# Changing a minibinder against a Snodgrassella GIY-YIG protein

The target is a GIY-YIG domain-containing protein from Snodgrassella.

Target sequence: MVVVLSASILAALPSLPQADAGWAVYLLYCKNDAFYCGITNRPAQRWQAHCSGNGARYTRMYPPLQMRLVCVGITKAAAARCEYRLKRLKAADKAVLWQLLGDFLPNS

Starting minibinder: SIRLITANEAEDFVYDLVQDGMYEFESEIMSVPIGEARERYEKVAAKAVEKIVEDGKKTFGERLSDKNEKDIRANAENRLAIYFVIIMEERQ

Predicted starting complex, target first:
């Protein structure tokens, strides 16, 4: 499949390296075949919270099957900006983005 | 004995509630001309922050210290301010 990044996906991604960074933007693929987008400075702990039912209401209703990191090493504000735009993507665009990412390995 | 919530638990609680209400928050800000957006934000954010604090008290009960409550309020204020800036950027 030829991967085509929509203008919406490209606009959501951070454009420059960020100082004072520690934040990540992530996607979860959930049991309802939909994606949850979030931000964190503690990806492994946040993944465990979502998996154990101690996360967002959405992921308590639709447990996550996998996590993938969209970007890492950015500021909280940059992560929030990316998250805001990603949440407004169509499901098809989220699925395209998902296919470009690798699985998060929580012990790394 | 009762274990108080951690700073991380408080932060995650605020994050989740802000996100649950984000579309309504954005709608309120976008409903007025751009020159009135700051005033609308101040009113809506103050209500949202106090709702989040109230929800924290209900959710955690005795596990919520006075310090936790202050941290929840400050965290909610900070996150809503960040999203206000982002909404205004997207509006331009």
């Amino acid at each position: 499949m030829v991967v085509v990044l929509s203008a919406s996906i490209l606009a959501a991604l951070p454009s420059l390296p960020q100082a004072d960074a520690g934040w990540a933007v992530y996607l979860l693929y959930c049991k309802n075949d939909a994606f949850y987008c979030g931000i964190t400075n503690r990806p492994a702990q946040r993944w465990q919270a979502h998996c154990s039912g101690n996360g967002a209401r959405y992921t308590r209703m639709y447990p996550p099957l996998q996590m993938r990191l969209v970007c890492v090493g950015i500021t909280k504000a940059a992560a929030a900006r990316c998250e805001y735009r990603l949440k407004r993507l169509k499901a098809a665009d989220k699925a395209v983005l998902w296919q470009l990412l690798g699985d998060f390995l929580p012990n790394s | 004995s009762i274990r108080l919530i951690t700073a991380n638990e408080a932060e995650d609680f605020v994050y989740d509630l802000v996100q649950d209400g984000m579309y309504e928050f954005e709608s309120e800000i976008m409903s007025v001309p751009i020159g009135e957006a700051r005033e609308r934000y101040e009113k809506v954010a103050a209500k949202a922050v106090e709702k989040i604090v109230e929800d924290g008290k209900k959710t955690f009960g005795e596990r919520l210290s006075d310090k936790n409550e202050k941290d929840i309020r400050a965290n909610a204020e900070n996150r809503l301010a960040i999203y206000f800036v982002i909404i205004m950027e997207e509006r331009q």

Every structure and every effect on binding described here is predicted by computation, not measured.

## Helix 3 and the target's E83 and R81

The first variant makes the change Y83K in the starting design, which serves as the template until something outranks it. The binder's Y83 rests against the target's A80 and hydrogen-bonds to its E83. The predicted effect is strongly negative, and no reliable pose emerges. Lysine could in principle pair with E83, so charge is probably no substitute for the ring's shape and the placement of its hydroxyl.

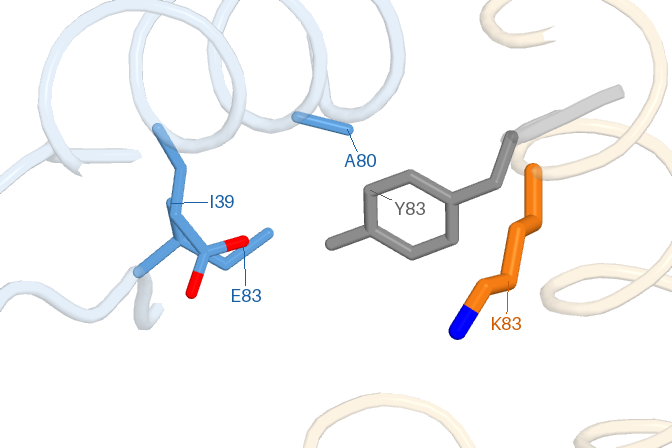
Y83K beside the target's I39, A80 and E83, with the old side chain gray, the new one orange and target residues blue. Only one of the repeated predictions is pictured each time, with dashes for its possible hydrogen bonds; some don't hold up in repeat predictions, and the text doesn't count them.

Further along helix 3, E89M replaces a glutamate that forms a salt bridge with the target's R81. This is a much poorer predicted binder, and its position on the target is uncertain. Methionine offers length without charge, which suggests that the pairing with R81 matters.

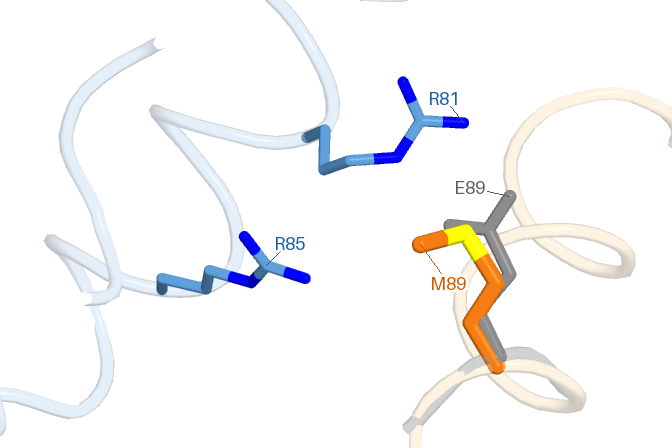
E89M, laid onto the template's pose, near the target's R81 and R85.

## The ends of helix 1, and helix 2

E26A and F60Y come together. The binder's E26 lies against the target's Y84, hydrogen-bonds to it and forms a salt bridge with R88, while F60 on helix 2 has no lasting contact with the target. The modelled interface deteriorates sharply, leaving no dependable pose. Alanine cannot supply glutamate's polar interactions, though F60Y may contribute too.

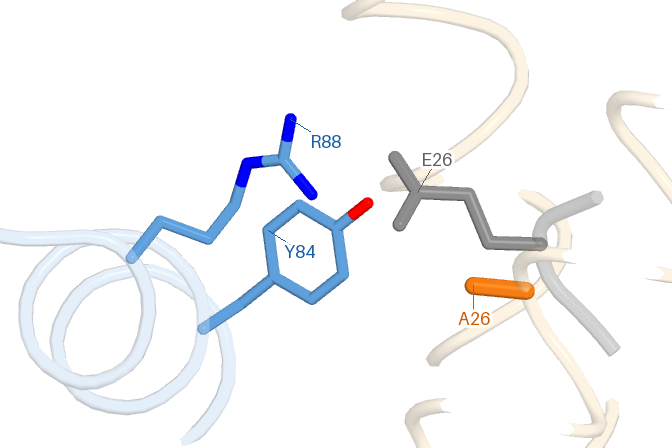
E26A with the target's Y84 and R88.

Another variant pairs E26A with N8D, at an asparagine that leans on the target's R42. The predicted effect is again strongly negative, with no trustworthy placement. As the shared change, E26A is the likelier cause, but it is never tested alone.

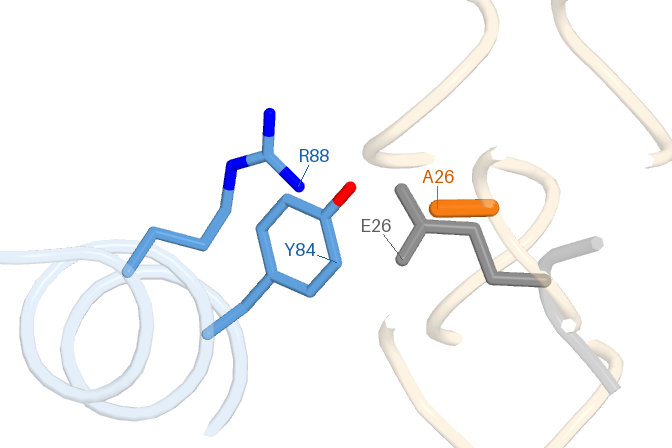
E26A, from the variant that also has N8D, beside the target's Y84 and R88.

K47E reverses a charge on helix 2, at a residue with no steady partner on the target. The predicted effect is neutral, and the template keeps its lysine. The glutamate finds no partner either, presumably the reason either charge is tolerated.

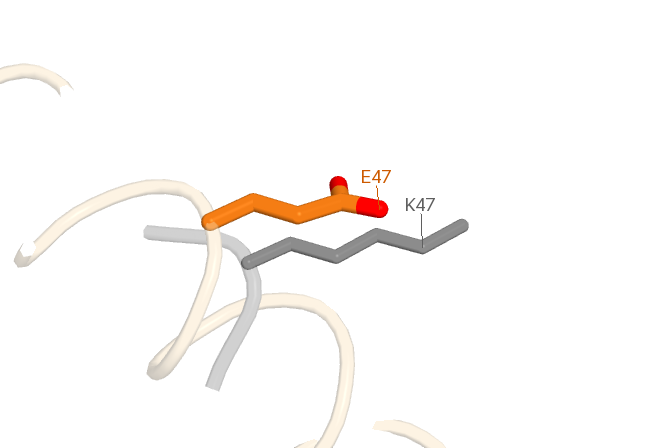
K47E, with no target residue near enough to draw.

## The middle of helix 1

Y15R replaces a binder tyrosine that sits against the target's I39 and E83 and hydrogen-bonds to both, in the case of I39 through the backbone. The result is a far poorer predicted binder that cannot be placed with confidence. Arginine can donate hydrogen bonds, but probably cannot reproduce the fit of a rigid ring between the target's strand and helix.

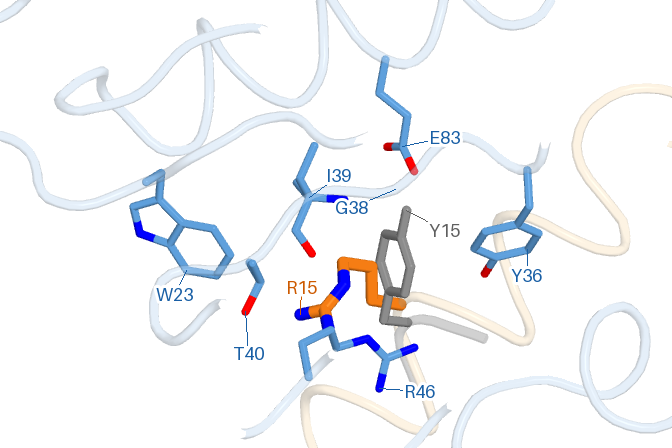
Y15R among target residues including W23, Y36, I39 and E83.

Y15L changes the same tyrosine, this time with Y23H, at a binder residue that only grazes the target's K87 and R88. The modelled interface deteriorates. L15 settles against the target's W23 without the tyrosine's hydrogen bonds, and H23 makes no lasting contact. The binder's Q19 switches its hydrogen bond from K87 to the target's Y36, and its I82 leaves the target's K76. Losing Y15 plausibly drives this rearrangement, although the changes are not separated.

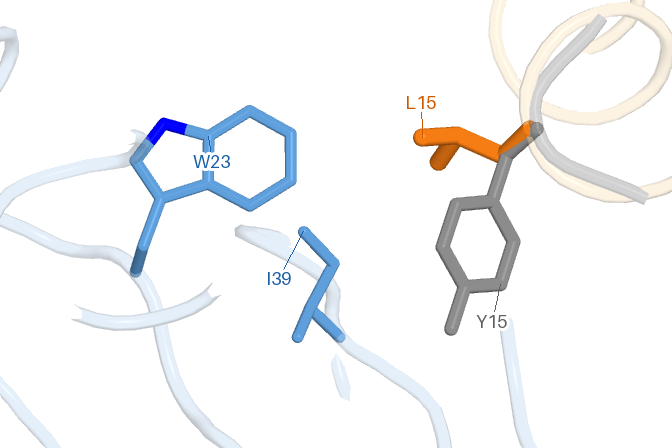
Y15L with the target's W23 and I39, the old binder laid onto the new pose.

## Around the target's Y84, R81 and R46

M22Q and I86Y alter a binder methionine with no steady target contact and an isoleucine nestled among the target's A80, R81 and Y84. The predicted effect is large and negative, and the pose becomes uncertain. Tyrosine may be too bulky for this spot on the target's helix, but a role for M22Q cannot be excluded.

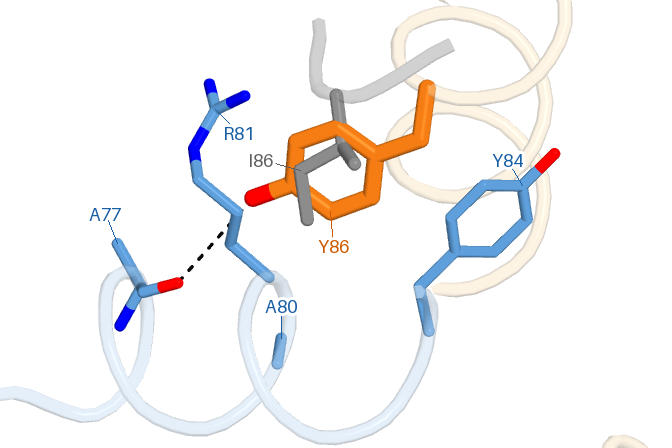
I86Y beside the target's A77, A80, R81 and Y84.

D16Q with E89Y neutralizes two binder acids. D16 forms a salt bridge with the target's R46 and touches its loop residues G55 and A56, while E89 pairs with R81. This variant is a much poorer predicted binder, with no convincing pose. Lost charge pairing is the likely reason, in line with E89M, though the share due to D16Q is unknown.

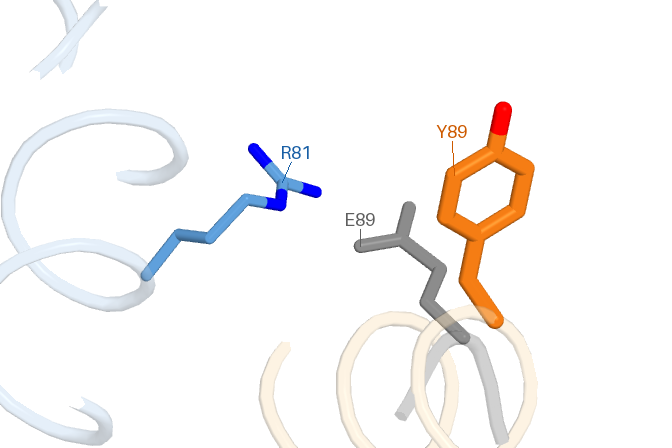
E89Y, laid onto the template's pose, with the target's R81.

## Behind the contact face

V14A on helix 1 and T59K on helix 2 change residues that have no regular contact with the target. The modelled interface improves greatly, and this variant becomes the template.

Neither new residue steadily engages the target. Elsewhere, the binder's R79 no longer crowds the like-charged target residue K76, but Q19 loses its hydrogen bond to the target's K87 and Y83 its packing against A80. These contacts do not explain so large a gain. The binder's helices may settle differently, and neither change can be credited alone.

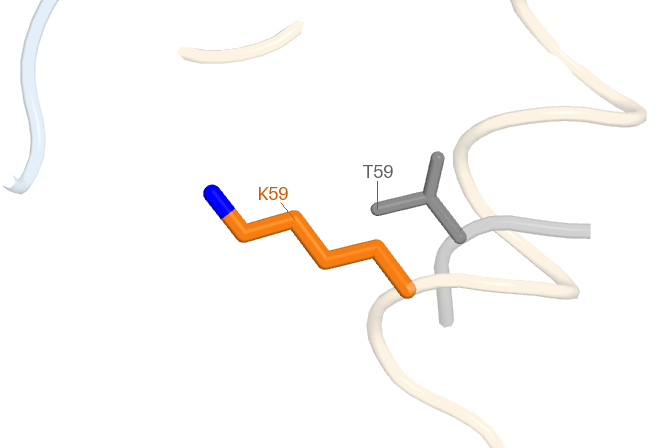
T59K, with no target residue close enough to show.

## Around the target's W23 and R42

R79F replaces a helix 3 arginine that now just brushes the target's I39 and K76. The predicted effect is positive, and F79 joins A14 and K59 in the template. The new ring lies against the target's W23 and K76, while the binder's Q19 regains its bond to K87 and Y83 returns to A80. A tryptophan ring and the hydrocarbon stem of a lysine probably suit phenylalanine better than they suit another positive charge.

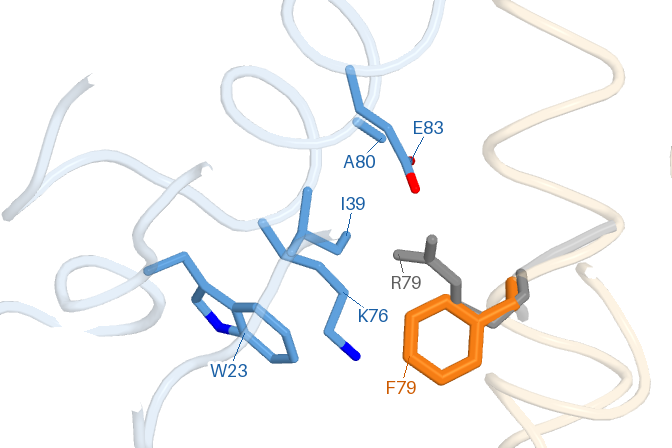
R79F among target residues including W23, I39 and K76.

E11L is combined with Y15L. In this template, the binder's E11 touches the target's W23 and forms a salt bridge with R42, and Y15 still bonds to the target's I39 and E83. The variant is a poorer predicted binder. L11 stays against W23 and L15 against I39, but their polar interactions are gone, and the binder's Q19 picks up a hydrogen bond to E83. Nonpolar contact alone seems insufficient, as in the other variant containing Y15L.

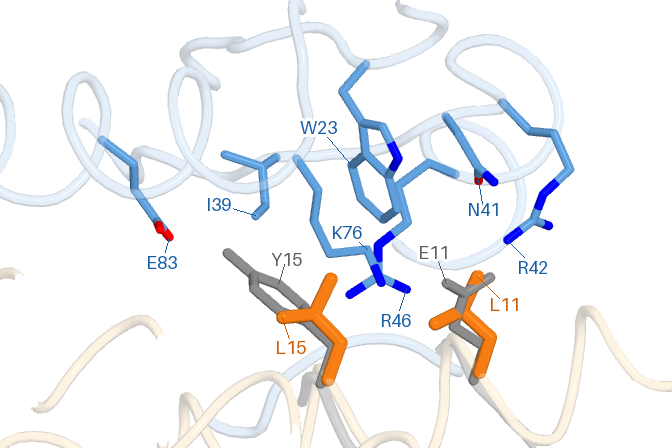
Y15L and E11L with target residues including W23, I39, R42 and E83.

E11Q alone turns the acid that pairs with the target's R42 into an amide of similar size. Predicted binding is about the same, so E11 stays. Glutamine still touches the target's W23 and hydrogen-bonds to its N41, which may make up for the lost salt bridge.

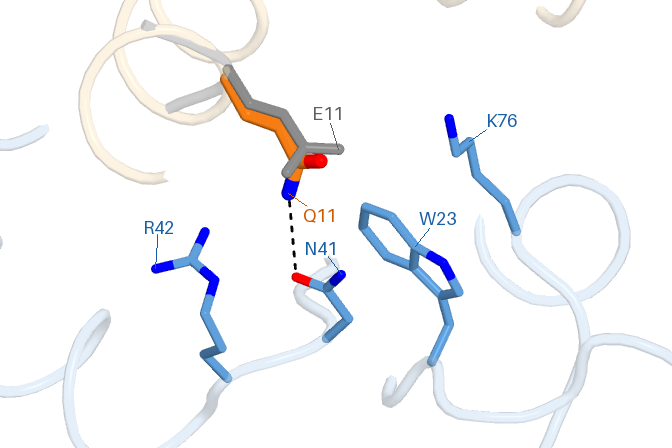
E11Q near the target's W23, N41, R42 and K76.

E11W changes that glutamate alongside Q19V, which replaces the binder glutamine bonded to the target's K87. Here the modelled interface deteriorates severely. W11 rests against the target's W23 and K76, and the binder's F79 gains contact with I39, but V19 hardly reaches the target's Y36, E83 and K87. The added packing apparently fails to repay the lost polar interactions, and either change could be responsible.

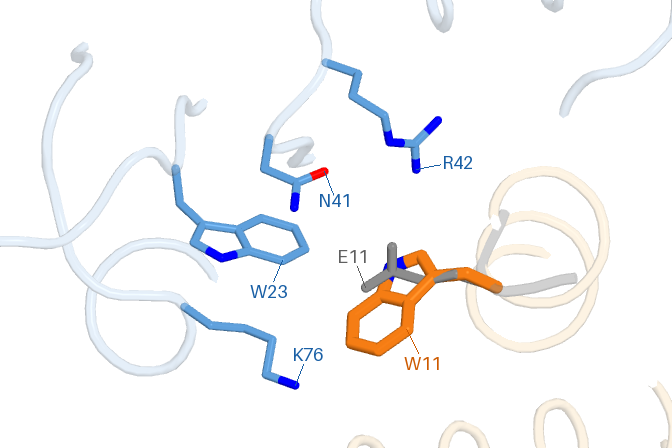
E11W with the target's W23, N41, R42 and K76.

N8D now appears alone, at the binder asparagine lying against the target's R42. The predicted effect is neutral, and the change is not kept. Aspartate preserves the contact and adds a salt bridge, perhaps of little value because the binder's E11 and D12 already pair with R42. This adds to the suspicion on E26A in the earlier pairing, although the template has since changed.

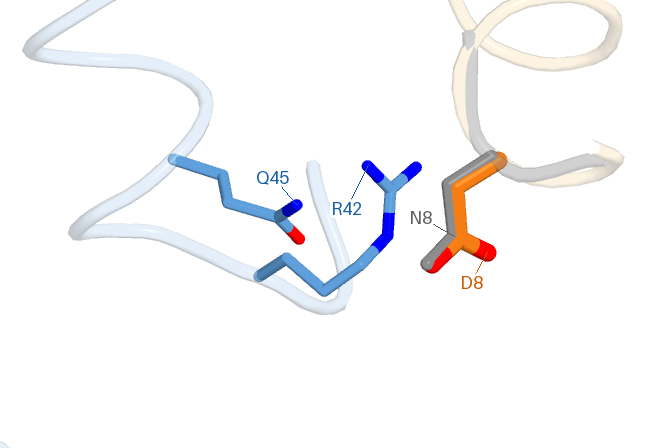
N8D beside the target's R42 and Q45.

## Helix 3 along the target's K76 to E83

Y83H puts a smaller ring where the binder's tyrosine meets the target's A80 and hydrogen-bonds to its E83. The predicted effect is negative. Histidine only skims E83, and the binder's I87 loses its contact with the target's Y84. Together with Y83K, this suggests that the site favors tyrosine's combination of ring and reach.

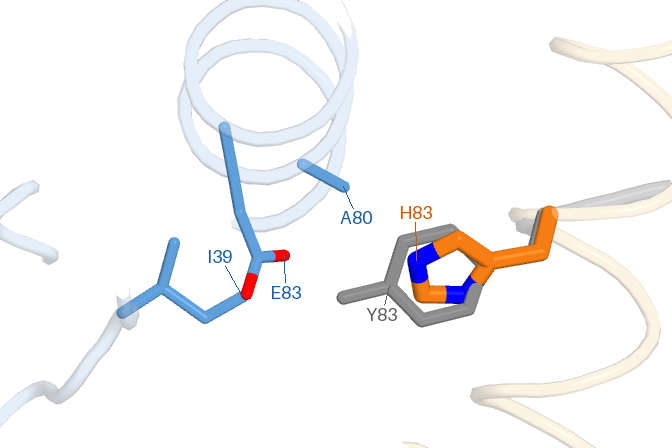
Y83H with the target's I39, A80 and E83.

M22F and N78E change the binder methionine that lacks a steady partner and an asparagine hydrogen-bonded to the target's K76. The variant is neither a better nor a poorer predicted binder, and the template stands. F22 lies against the target's Y84, E78 packs against K76 and forms a salt bridge with it, and the binder's E11 also pairs with K76. The extra contacts bring no evident gain, possibly because charges lose favorable contact with water when they pair.

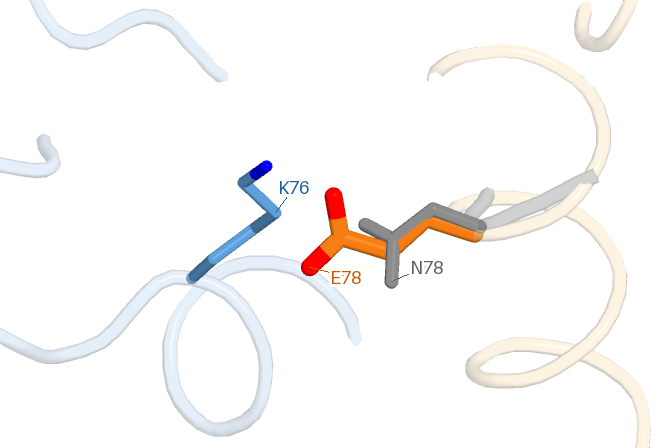
N78E beside the target's K76.

K59Y and I82L alter a binder lysine that lightly brushes the target's N54 and an isoleucine resting on its K76. The modelled interface holds roughly level, and neither change is adopted. Y59 hydrogen-bonds to N54 and L82 spreads across the target's K76, A77 and A80, while the binder's N78 loses its bond to K76. These gains and losses may cancel, and lysine itself does not seem essential at position 59.

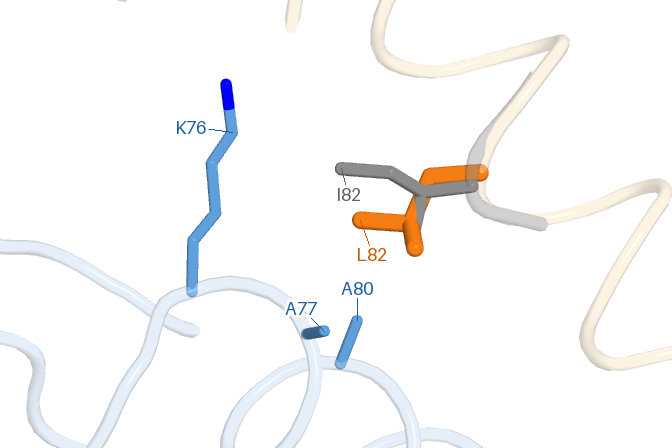
I82L with the target's K76, A77 and A80.

## The whole interface

The best design carries V14A, T59K and R79F. It is a far better predicted binder than the start, and its interface is modelled with confidence.

Final sequence: SIRLITANEAEDFAYDLVQDGMYEFESEIMSVPIGEARERYEKVAAKAVEKIVEDGKKKFGERLSDKNEKDIRANAENFLAIYFVIIMEERQ

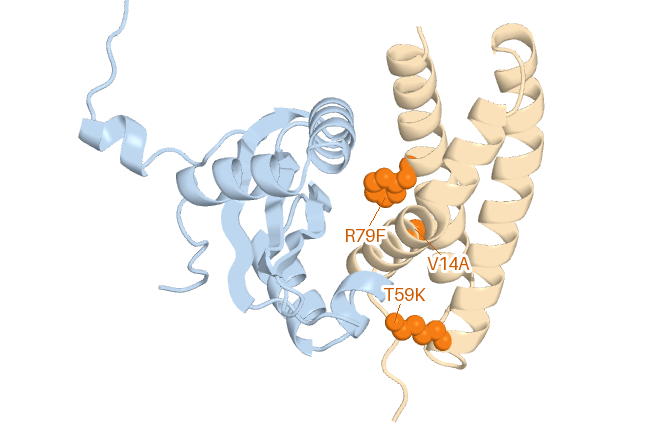
The whole final complex, with the target pale blue, the binder pale orange and side chains that differ from the start as orange spheres.

The predictions favor a binder that presents helices 1 and 3, with tyrosines at positions 15 and 83. Both hydrogen-bond to the target's E83, and Y15 also holds the backbone of I39. Nonpolar binder residues fill in around them: phenylalanine at 79 against the target's W23 and K76, a branched side chain at 82 against K76, and isoleucines at 86 and 87 by Y84.

Around this center, the target is rich in positive charge, and the models favor acids facing it. The binder's D12 pairs with R42, D16 with R46, E26 with R88, E89 with R81 and E90 with R85. The evidence is most direct for E89 and suggestive for E26. Binder position 11 accepts glutamate or glutamine, and Q19 supplies a hydrogen bond to the target's K87. A14 and K59 are worth keeping as a pair, even though contacts do not explain their predicted benefit.

The predictions argue against replacing either central tyrosine, neutralizing the acids that face the target's R81 and R88, or leaving arginine at binder position 79. Less certainly, they disfavor a bulky ring at 86 and trading the polar residues at 11 and 19 for nonpolar ones. Extra salt bridges to the target's R42 or K76 bring no clear predicted gain.